The target was an acyl-CoA thioesterase from a Syntrophomonadaceae bacterium: MNMIEGYHFCHSIRIRYTEIDGQMIVLNSNYLNYIVVTNCEFFRQLGIDVTNFEKAQFDIALVASNLEFKEPGFFDDLIQVNLKIGEIGNKSYKAEYAMVRETTGELLFTAKNVYVCFNPILKKSTPIPDYVRKKFQALQNT

The starting design was a 69-residue minibinder: MKRLRLSPHEAEYEDEEALKAFKRFKKAVKKLKKSNSPADRRELQRELIDVVEVFTREYPFGIVIDIKI

A model of the two together, with the target as the first chain:
């Protein structure tokens, strides 16, 4: 199972029975949930504890998204979610997602998201923490 | 390809259910911008999921949605 060239991380998700319509096709809204799951696994791999803001000092809020629904996903498909980090600003960064059916390589869905770093206690945007910025930059240099 | 733009200041709808879903999304964005609370952020996420479902129900593929919050 090869990650898409140019991407930095991938995670496999099995499409569950509760995620489909009566035609056994994934309800498109579930692709948003697959992004969230993949982000959590991505941060876990980077050693960023997304369950503990006090420790990580890092949280994000979505401020823009471009979603494209290309082909149907089916019940019990194994979907590879590919993620890459794009432009890194002071408080924001871009993330791109490409989701393929593992058995065929068919592209099902893409997303281009803009996230802003956010302090949920102060309810304010913040600069990307240096340790996170360095982890993102390291991915882009390999 | 059908392109939809979802922002708090624009409305491009073809039916009543889609209009209602977008209005709820707009209210959730406005509420979040005032409170900036975790609870309102979760509510906005729920409303965004609902908008995506309603807008892609009849034409689920070959569609692009642009979202700005």
């Amino acid at each position: 199972m090869n990650m898409i060239e140019g991407y930095h991380f991938c995670h496999s998700i099995r499409i569950r029975y509760t995620e489909i319509d009566g035609q056994m096709i994934v309800l498109n809204s579930n692709y948003l949930n697959y992004i969230v799951v993949t982000n959590c696994e991505f941060f876990r791999q980077l050693g960023i504890d997304v369950t503990n803001f006090e420790k990580a000092q890092f949280d994000i809020a979505l401020v823009a998204s471009n979603l494209e629904f290309k082909e149907p996903g089916f019940f019990d498909d194994l979907i590879q979610v590919n993620l890459k980090i794009g432009e890194i600003g002071n408080k924001s960064y871009k993330a791109e997602y490409a989701m393929v059916r593992e058995t065929t390589g068919e592209l099902l869905f893409t997303a281009k998201n803009v996230y802003v770093c956010f302090n949920p206690i102060l309810k304010k945007s913040t600069p990307i923490p240096d340790y996170v910025r360095k982890k993102f930059q390291a991915l882009q240099n390999t | 390809m059908k392109r939809l733009r979802l922002s708090p200041h624009e409305a491009e709808y073809e039916d009543e259910e889609a209009l209602k879903a977008f209005k709820r999304f707009k209210k959730a964005v406005k509420k979040l911008k005032k409170s900036n609370s975790p609870a309102d952020r979760r509510e906005l996420q729920r409303e965004l999921i609902d908008v995506v479902e309603v807008f892609t129900r009849e034409y689920p593929f070959g569609i692009v949605i642009d979202i700005k919050i």

The site combined a target strand running from about Leu62 to Phe69, a helical face bearing Asn28, Ser29, Leu32, Asn33 and Val36, and a flank formed by Phe118 and Lys123. The binder's second strand paired with the target strand through backbone hydrogen bonds, its second helix lay against the helical face, and a loop reached the flank. The structures and binding outcomes described here all came from computation, with no experimental measurement behind them. Each step edited the binder and was compared with the parent, the best design up to that point.

The first step changed proline 38 to threonine and isoleucine 63 to tyrosine, and computed binding went down. Position 38, in the second helix, only grazed target Pro120 with either residue. On the strand, Tyr63 kept the backbone bond to target Phe69 but lost isoleucine's side-chain contact with it. Neither edit could be blamed individually.

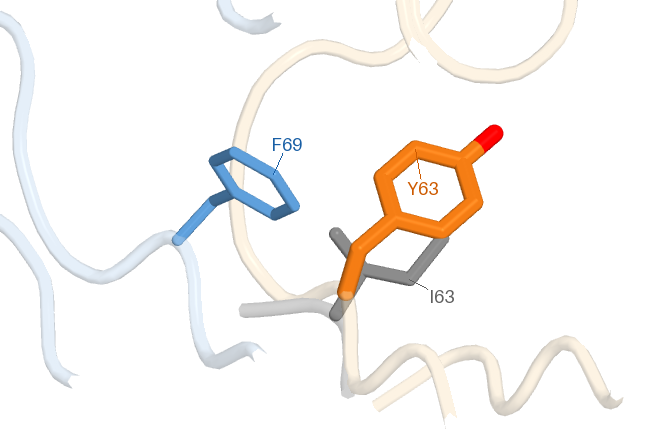
Isoleucine 63 to tyrosine beside target Phe69, with the old side chain gray, the new one orange and target residues blue. Dashes in these pictures mark polar contacts in a single prediction; only those that persist from model to model count as bonds in the text.

Isoleucine 63 to leucine, made alone, left computed binding about level. Leucine also kept the backbone bond and gave up the side-chain contact with target Phe69, suggesting that this contact was dispensable.

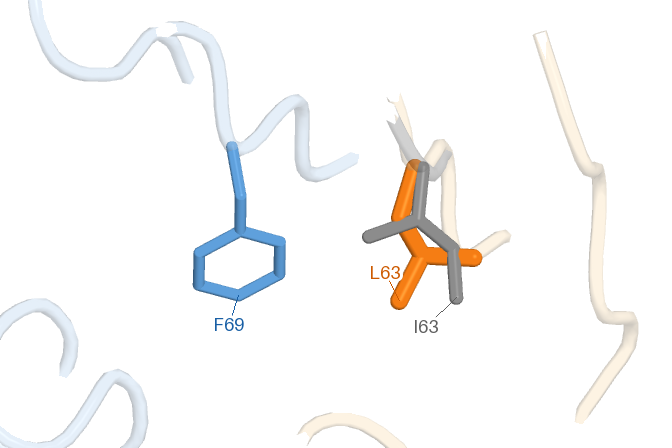
Isoleucine 63 to leucine beside target Phe69.

For aspartate 40 to asparagine with aspartate 66 to glutamate, the predicted effect was negative. Helix position 40 had no lasting target contact either way, and Glu66 on the strand still hydrogen-bonded to target Asn66. Farther off, binder Asn36 lost its hold on target Lys123. That may have mattered, but the contacts did not show which edit caused it.

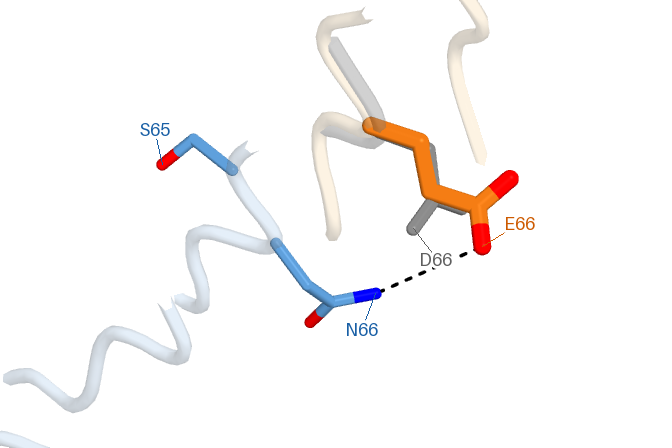
Aspartate 66 to glutamate near target Ser65 and Asn66.

Changing isoleucine 69 to tyrosine, at the binder's C-terminus, lowered computed binding. Tyrosine retained the contacts with target Leu62 and Val63, reached Ala64 and hydrogen-bonded to Ser65. However, binder Ile67 came away from target Leu67, and binder Asn36 from target Lys123. The larger ring seemed to gain local contacts at the expense of the fit elsewhere.

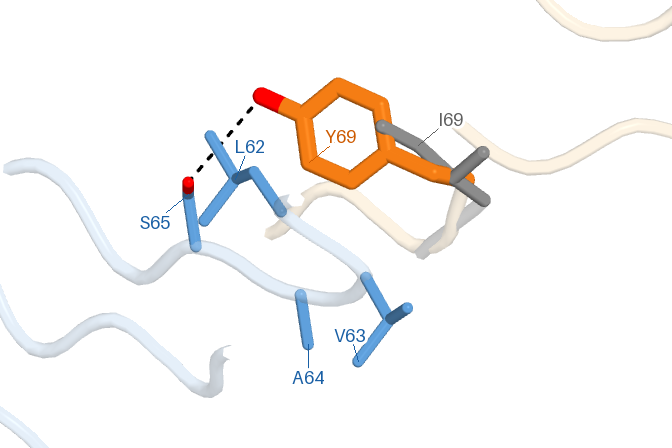
Isoleucine 69 to tyrosine among target Leu62, Val63, Ala64 and Ser65.

Glutamate 53 to serine made little predicted difference. Both side chains merely brushed target Leu27 and Ser29 from the second helix, so the charge and length of glutamate apparently contributed little.

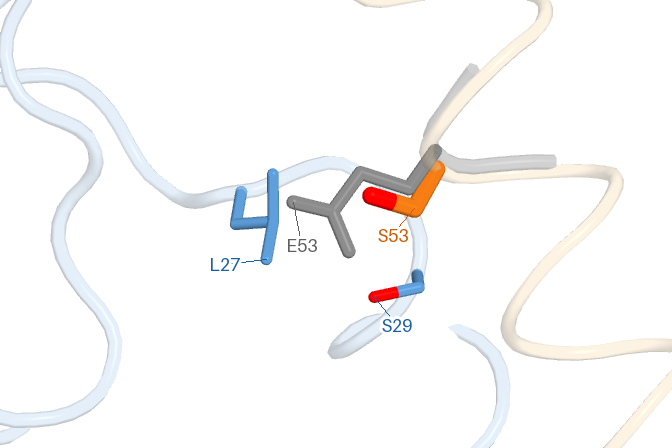
Glutamate 53 to serine near target Leu27 and Ser29.

With asparagine 36 to aspartate, computed binding fell. This loop residue stayed against target Phe118 but lost both its packing against Lys123 and its hydrogen bond to that residue's backbone, although binder Ser35 gained a bond to the lysine. Aspartate lacks asparagine's side-chain hydrogen-bond donor, and its charge may have been poorly suited to lying beside an aromatic ring.

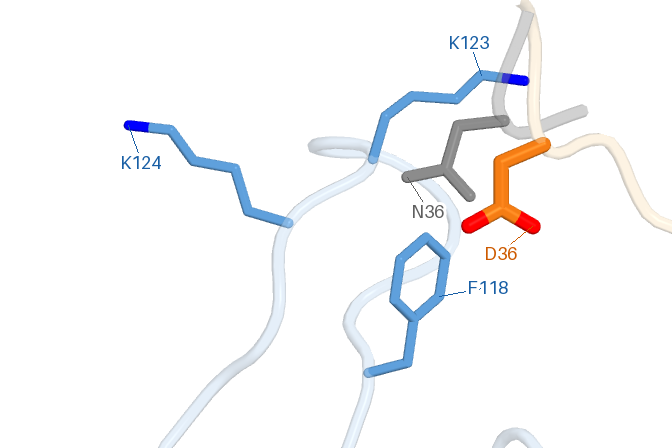
Asparagine 36 to aspartate near target Phe118, Lys123 and Lys124.

Isoleucine 63 to valine together with isoleucine 65 to histidine had a strongly negative predicted effect, and the binder could no longer be placed reliably. In the parent, both strand residues had touched target Phe69, while their backbones paired with Phe69 and Leu67 respectively. Since position 63 had tolerated leucine, the likelier culprit was the polar histidine in a hydrophobic spot.

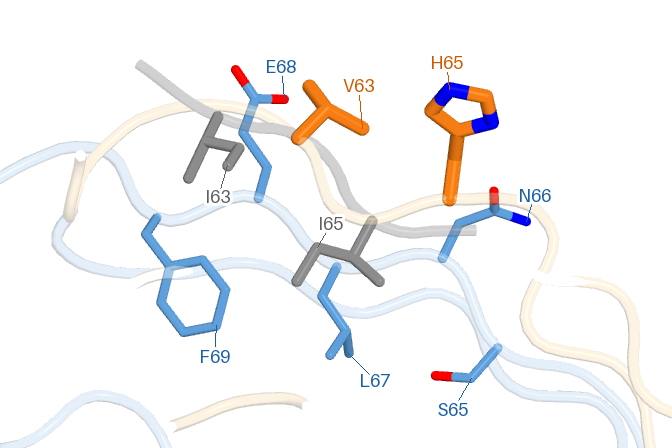
Isoleucine 65 to histidine and isoleucine 63 to valine along target Ser65 to Phe69.

Valine 52 to phenylalanine sent computed binding sharply down and left no dependable model of the complex. From the second helix, valine had nestled among target Asn28, Leu32 and Phe69. That space was probably too tight for an aromatic ring.

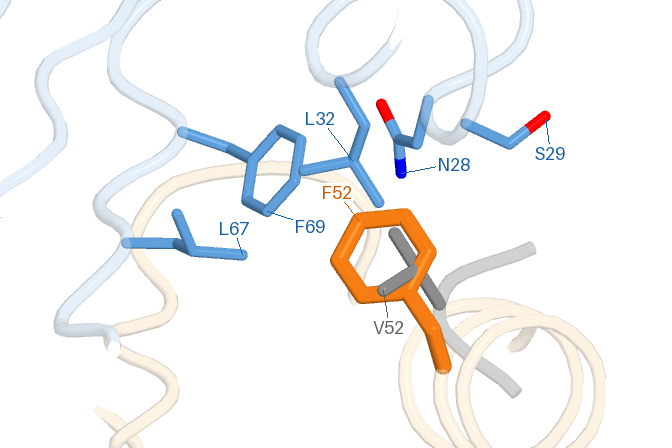
Valine 52 to phenylalanine among target Asn28, Ser29, Leu32, Leu67 and Phe69.

The predicted effect of isoleucine 69 to aspartate was strongly negative, with the binding position left uncertain. Isoleucine had covered target Leu62 and Val63 and formed a backbone bond to Val63. A short, charged side chain would cover that hydrophobic patch poorly and be costly to shield from water.

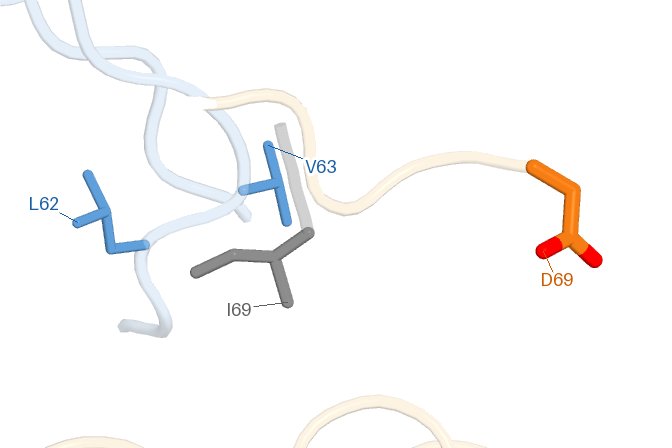
Isoleucine 69 to aspartate near target Leu62 and Val63, with the variant laid onto the parent's pose.

When the edit was valine 64 to phenylalanine, computed binding dropped. Valine on the binder strand had rested against target Glu68, whereas the ring lay over Ala64, Ser65 and Asn66 and the binder shifted. New contacts included a salt bridge from binder Arg3 to target Glu68, but the binder's Asn36, Pro60 and Phe61 each lost an interaction. Accommodating the ring seemingly cost more than it returned.

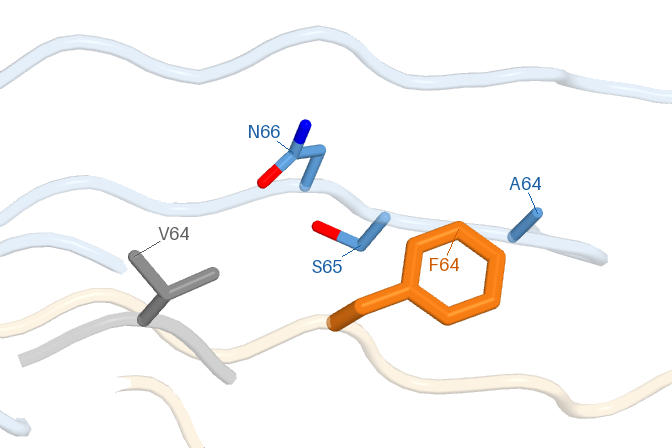
Valine 64 to phenylalanine near target Ala64, Ser65 and Asn66, with the old binder laid onto the new pose.

Valine 64 to serine raised computed binding, and this design became the parent. Serine traded the contact with target Glu68 for a hydrogen bond to target Asn66. This side of the target strand was polar, which plausibly suited a small hydroxyl better than either valine or phenylalanine.

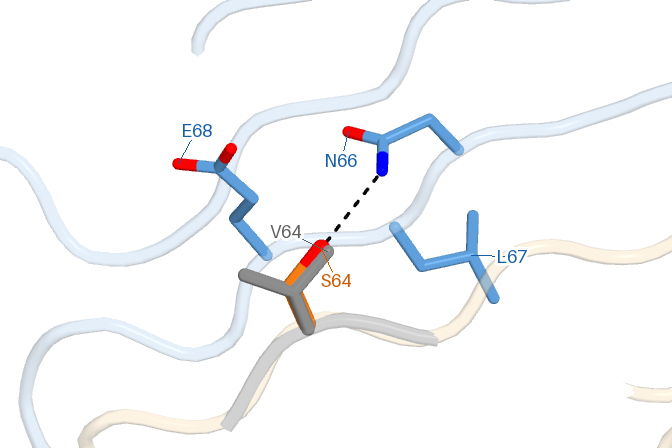
Valine 64 to serine beside target Asn66, Leu67 and Glu68.

Proline 38 to alanine with isoleucine 63 to valine left computed binding essentially unchanged. Ala38 lost the contact that proline made with target Pro120 in this parent, and Val63 kept only its backbone bond to target Phe69. The tolerance of valine here pointed further toward His65 as the cause of the earlier steep drop.

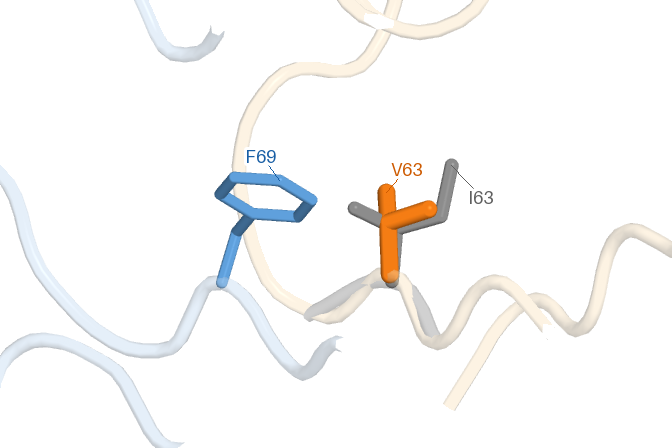
Isoleucine 63 to valine beside target Phe69.

For asparagine 36 to histidine plus isoleucine 49 to lysine, the predicted effect was positive, and both edits were carried forward. His36 lay against target Phe118 and Lys123 without asparagine's hydrogen bond, while binder Ser35 bonded to that lysine. In the second helix, Lys49 kept isoleucine's contact with target Leu32, reached Ser29 and hydrogen-bonded to Asn33. Lysine's hydrocarbon stem and polar tip seemed to suit that mixed surface, though the credit could not be divided between the edits.

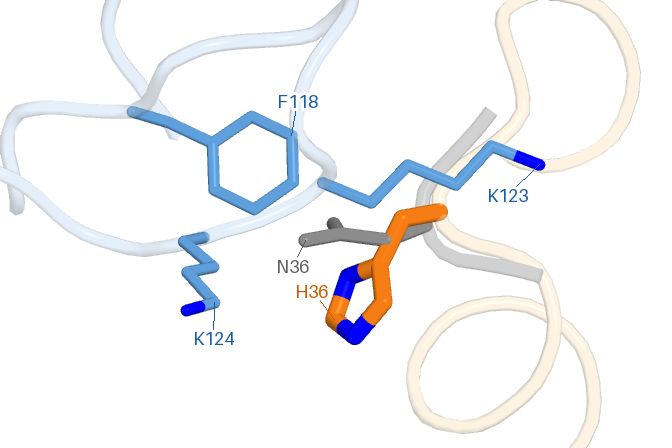
Asparagine 36 to histidine near target Phe118, Lys123 and Lys124.

Computed binding went up with glutamine 45 to phenylalanine, which joined the parent. Glutamine had made no persistent target contact from the second helix, but the ring settled against target Leu32 and Val36. Covering this hydrophobic patch probably outweighed the loss of a contact between binder Phe61 and target Lys70.

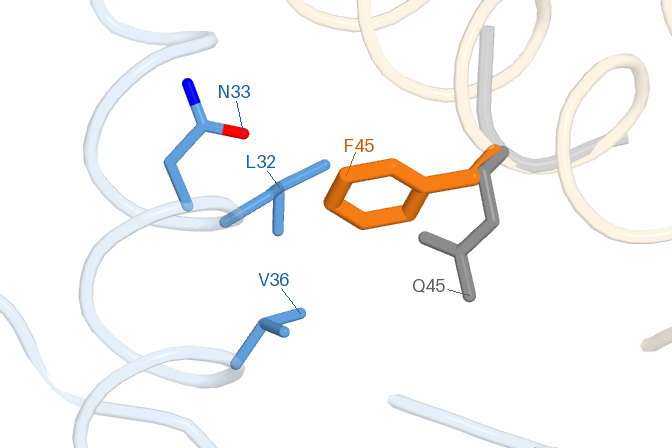
Glutamine 45 to phenylalanine near target Leu32, Asn33 and Val36.

Lysine 20 to arginine with isoleucine 69 to leucine was neutral in the prediction. Position 20, in the first helix, stayed clear of the target. Leu69 reproduced isoleucine's contacts with target Leu62 and Val63, consistent with a preference for a medium-sized aliphatic side chain.

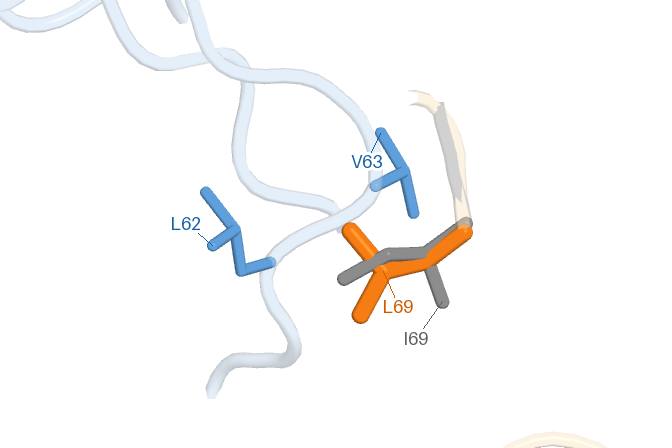
Isoleucine 69 to leucine beside target Leu62 and Val63.

After leucine 48 to phenylalanine, computed binding held roughly steady. This helix residue kept its contact with target Leu32 and extended to Leu62 and Leu67, but binder Ile67 lost touch with target Leu67. The ring may simply have taken over surface that was already covered.

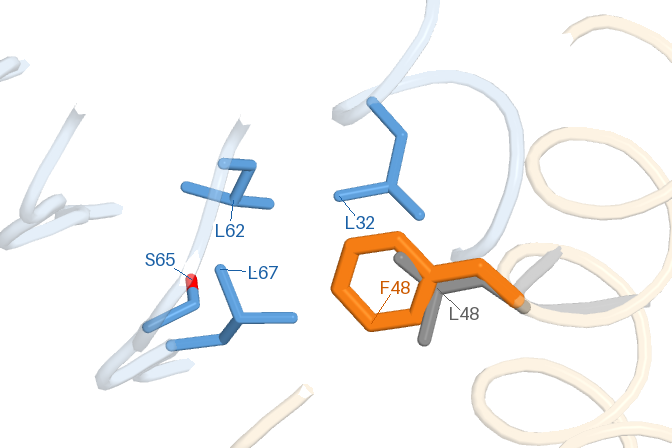
Leucine 48 to phenylalanine among target Leu32, Leu62, Ser65 and Leu67.

Isoleucine 67 to lysine cut computed binding steeply, and no trustworthy bound arrangement emerged. On the binder strand, isoleucine had paired with the backbone of target Ser65 and leaned against Ser65 and Leu67. Lysine probably brought a charge into a sheltered position, and it also lacked the branching that favors a strand.

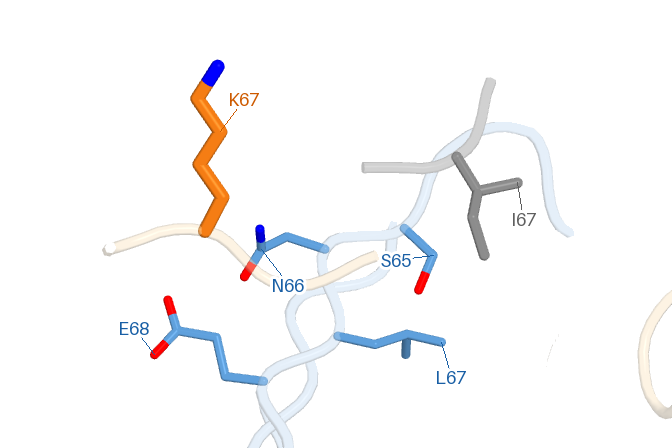
Isoleucine 67 to lysine along target Ser65 to Glu68, with the variant laid onto the parent's pose.

The best design overall carried asparagine 36 to histidine, glutamine 45 to phenylalanine, isoleucine 49 to lysine and valine 64 to serine. Its computed binding was far above that of the start, and its interface was predicted with confidence.

Its sequence was: MKRLRLSPHEAEYEDEEALKAFKRFKKAVKKLKKSHSPADRRELFRELKDVVEVFTREYPFGISIDIKI

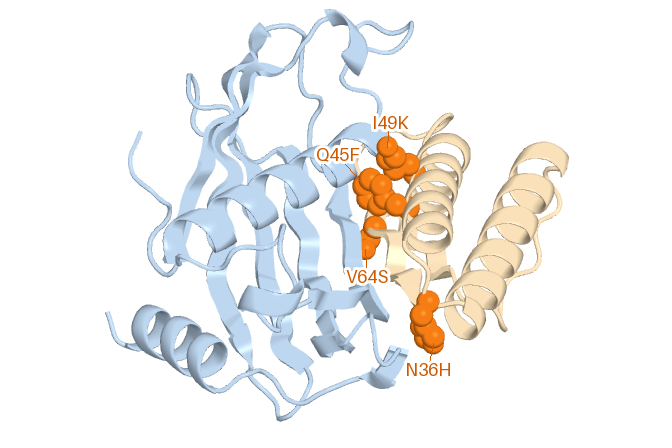
The whole final complex, with the target pale blue, the binder pale orange and side chains that differ from the start as orange spheres.

Taken together, the predictions favored a binder strand paired with the target backbone from Val63 to Phe69. They favored isoleucine at binder positions 65 and 67 and isoleucine or leucine at 69, facing target Phe69, Leu67 and Leu62. Position 63 accepted isoleucine, leucine or valine, while 64 did best with a small polar side chain able to bond to target Asn66.

On the binder helix, they favored a compact valine at 52, an aromatic ring at 45 over target Leu32 and Val36, and leucine or phenylalanine at 48. Lysine at 49, reaching target Asn33, was favored in combination with histidine at 36, against target Phe118 and Lys123. The choices to avoid were aromatic bulk at 52, 64 or 69, aspartate at 36 or 69, lysine at 67 and probably histidine at 65. Added hydrophobic contact helped predicted binding where it covered unused target surface, but not where it displaced contacts the binder already had.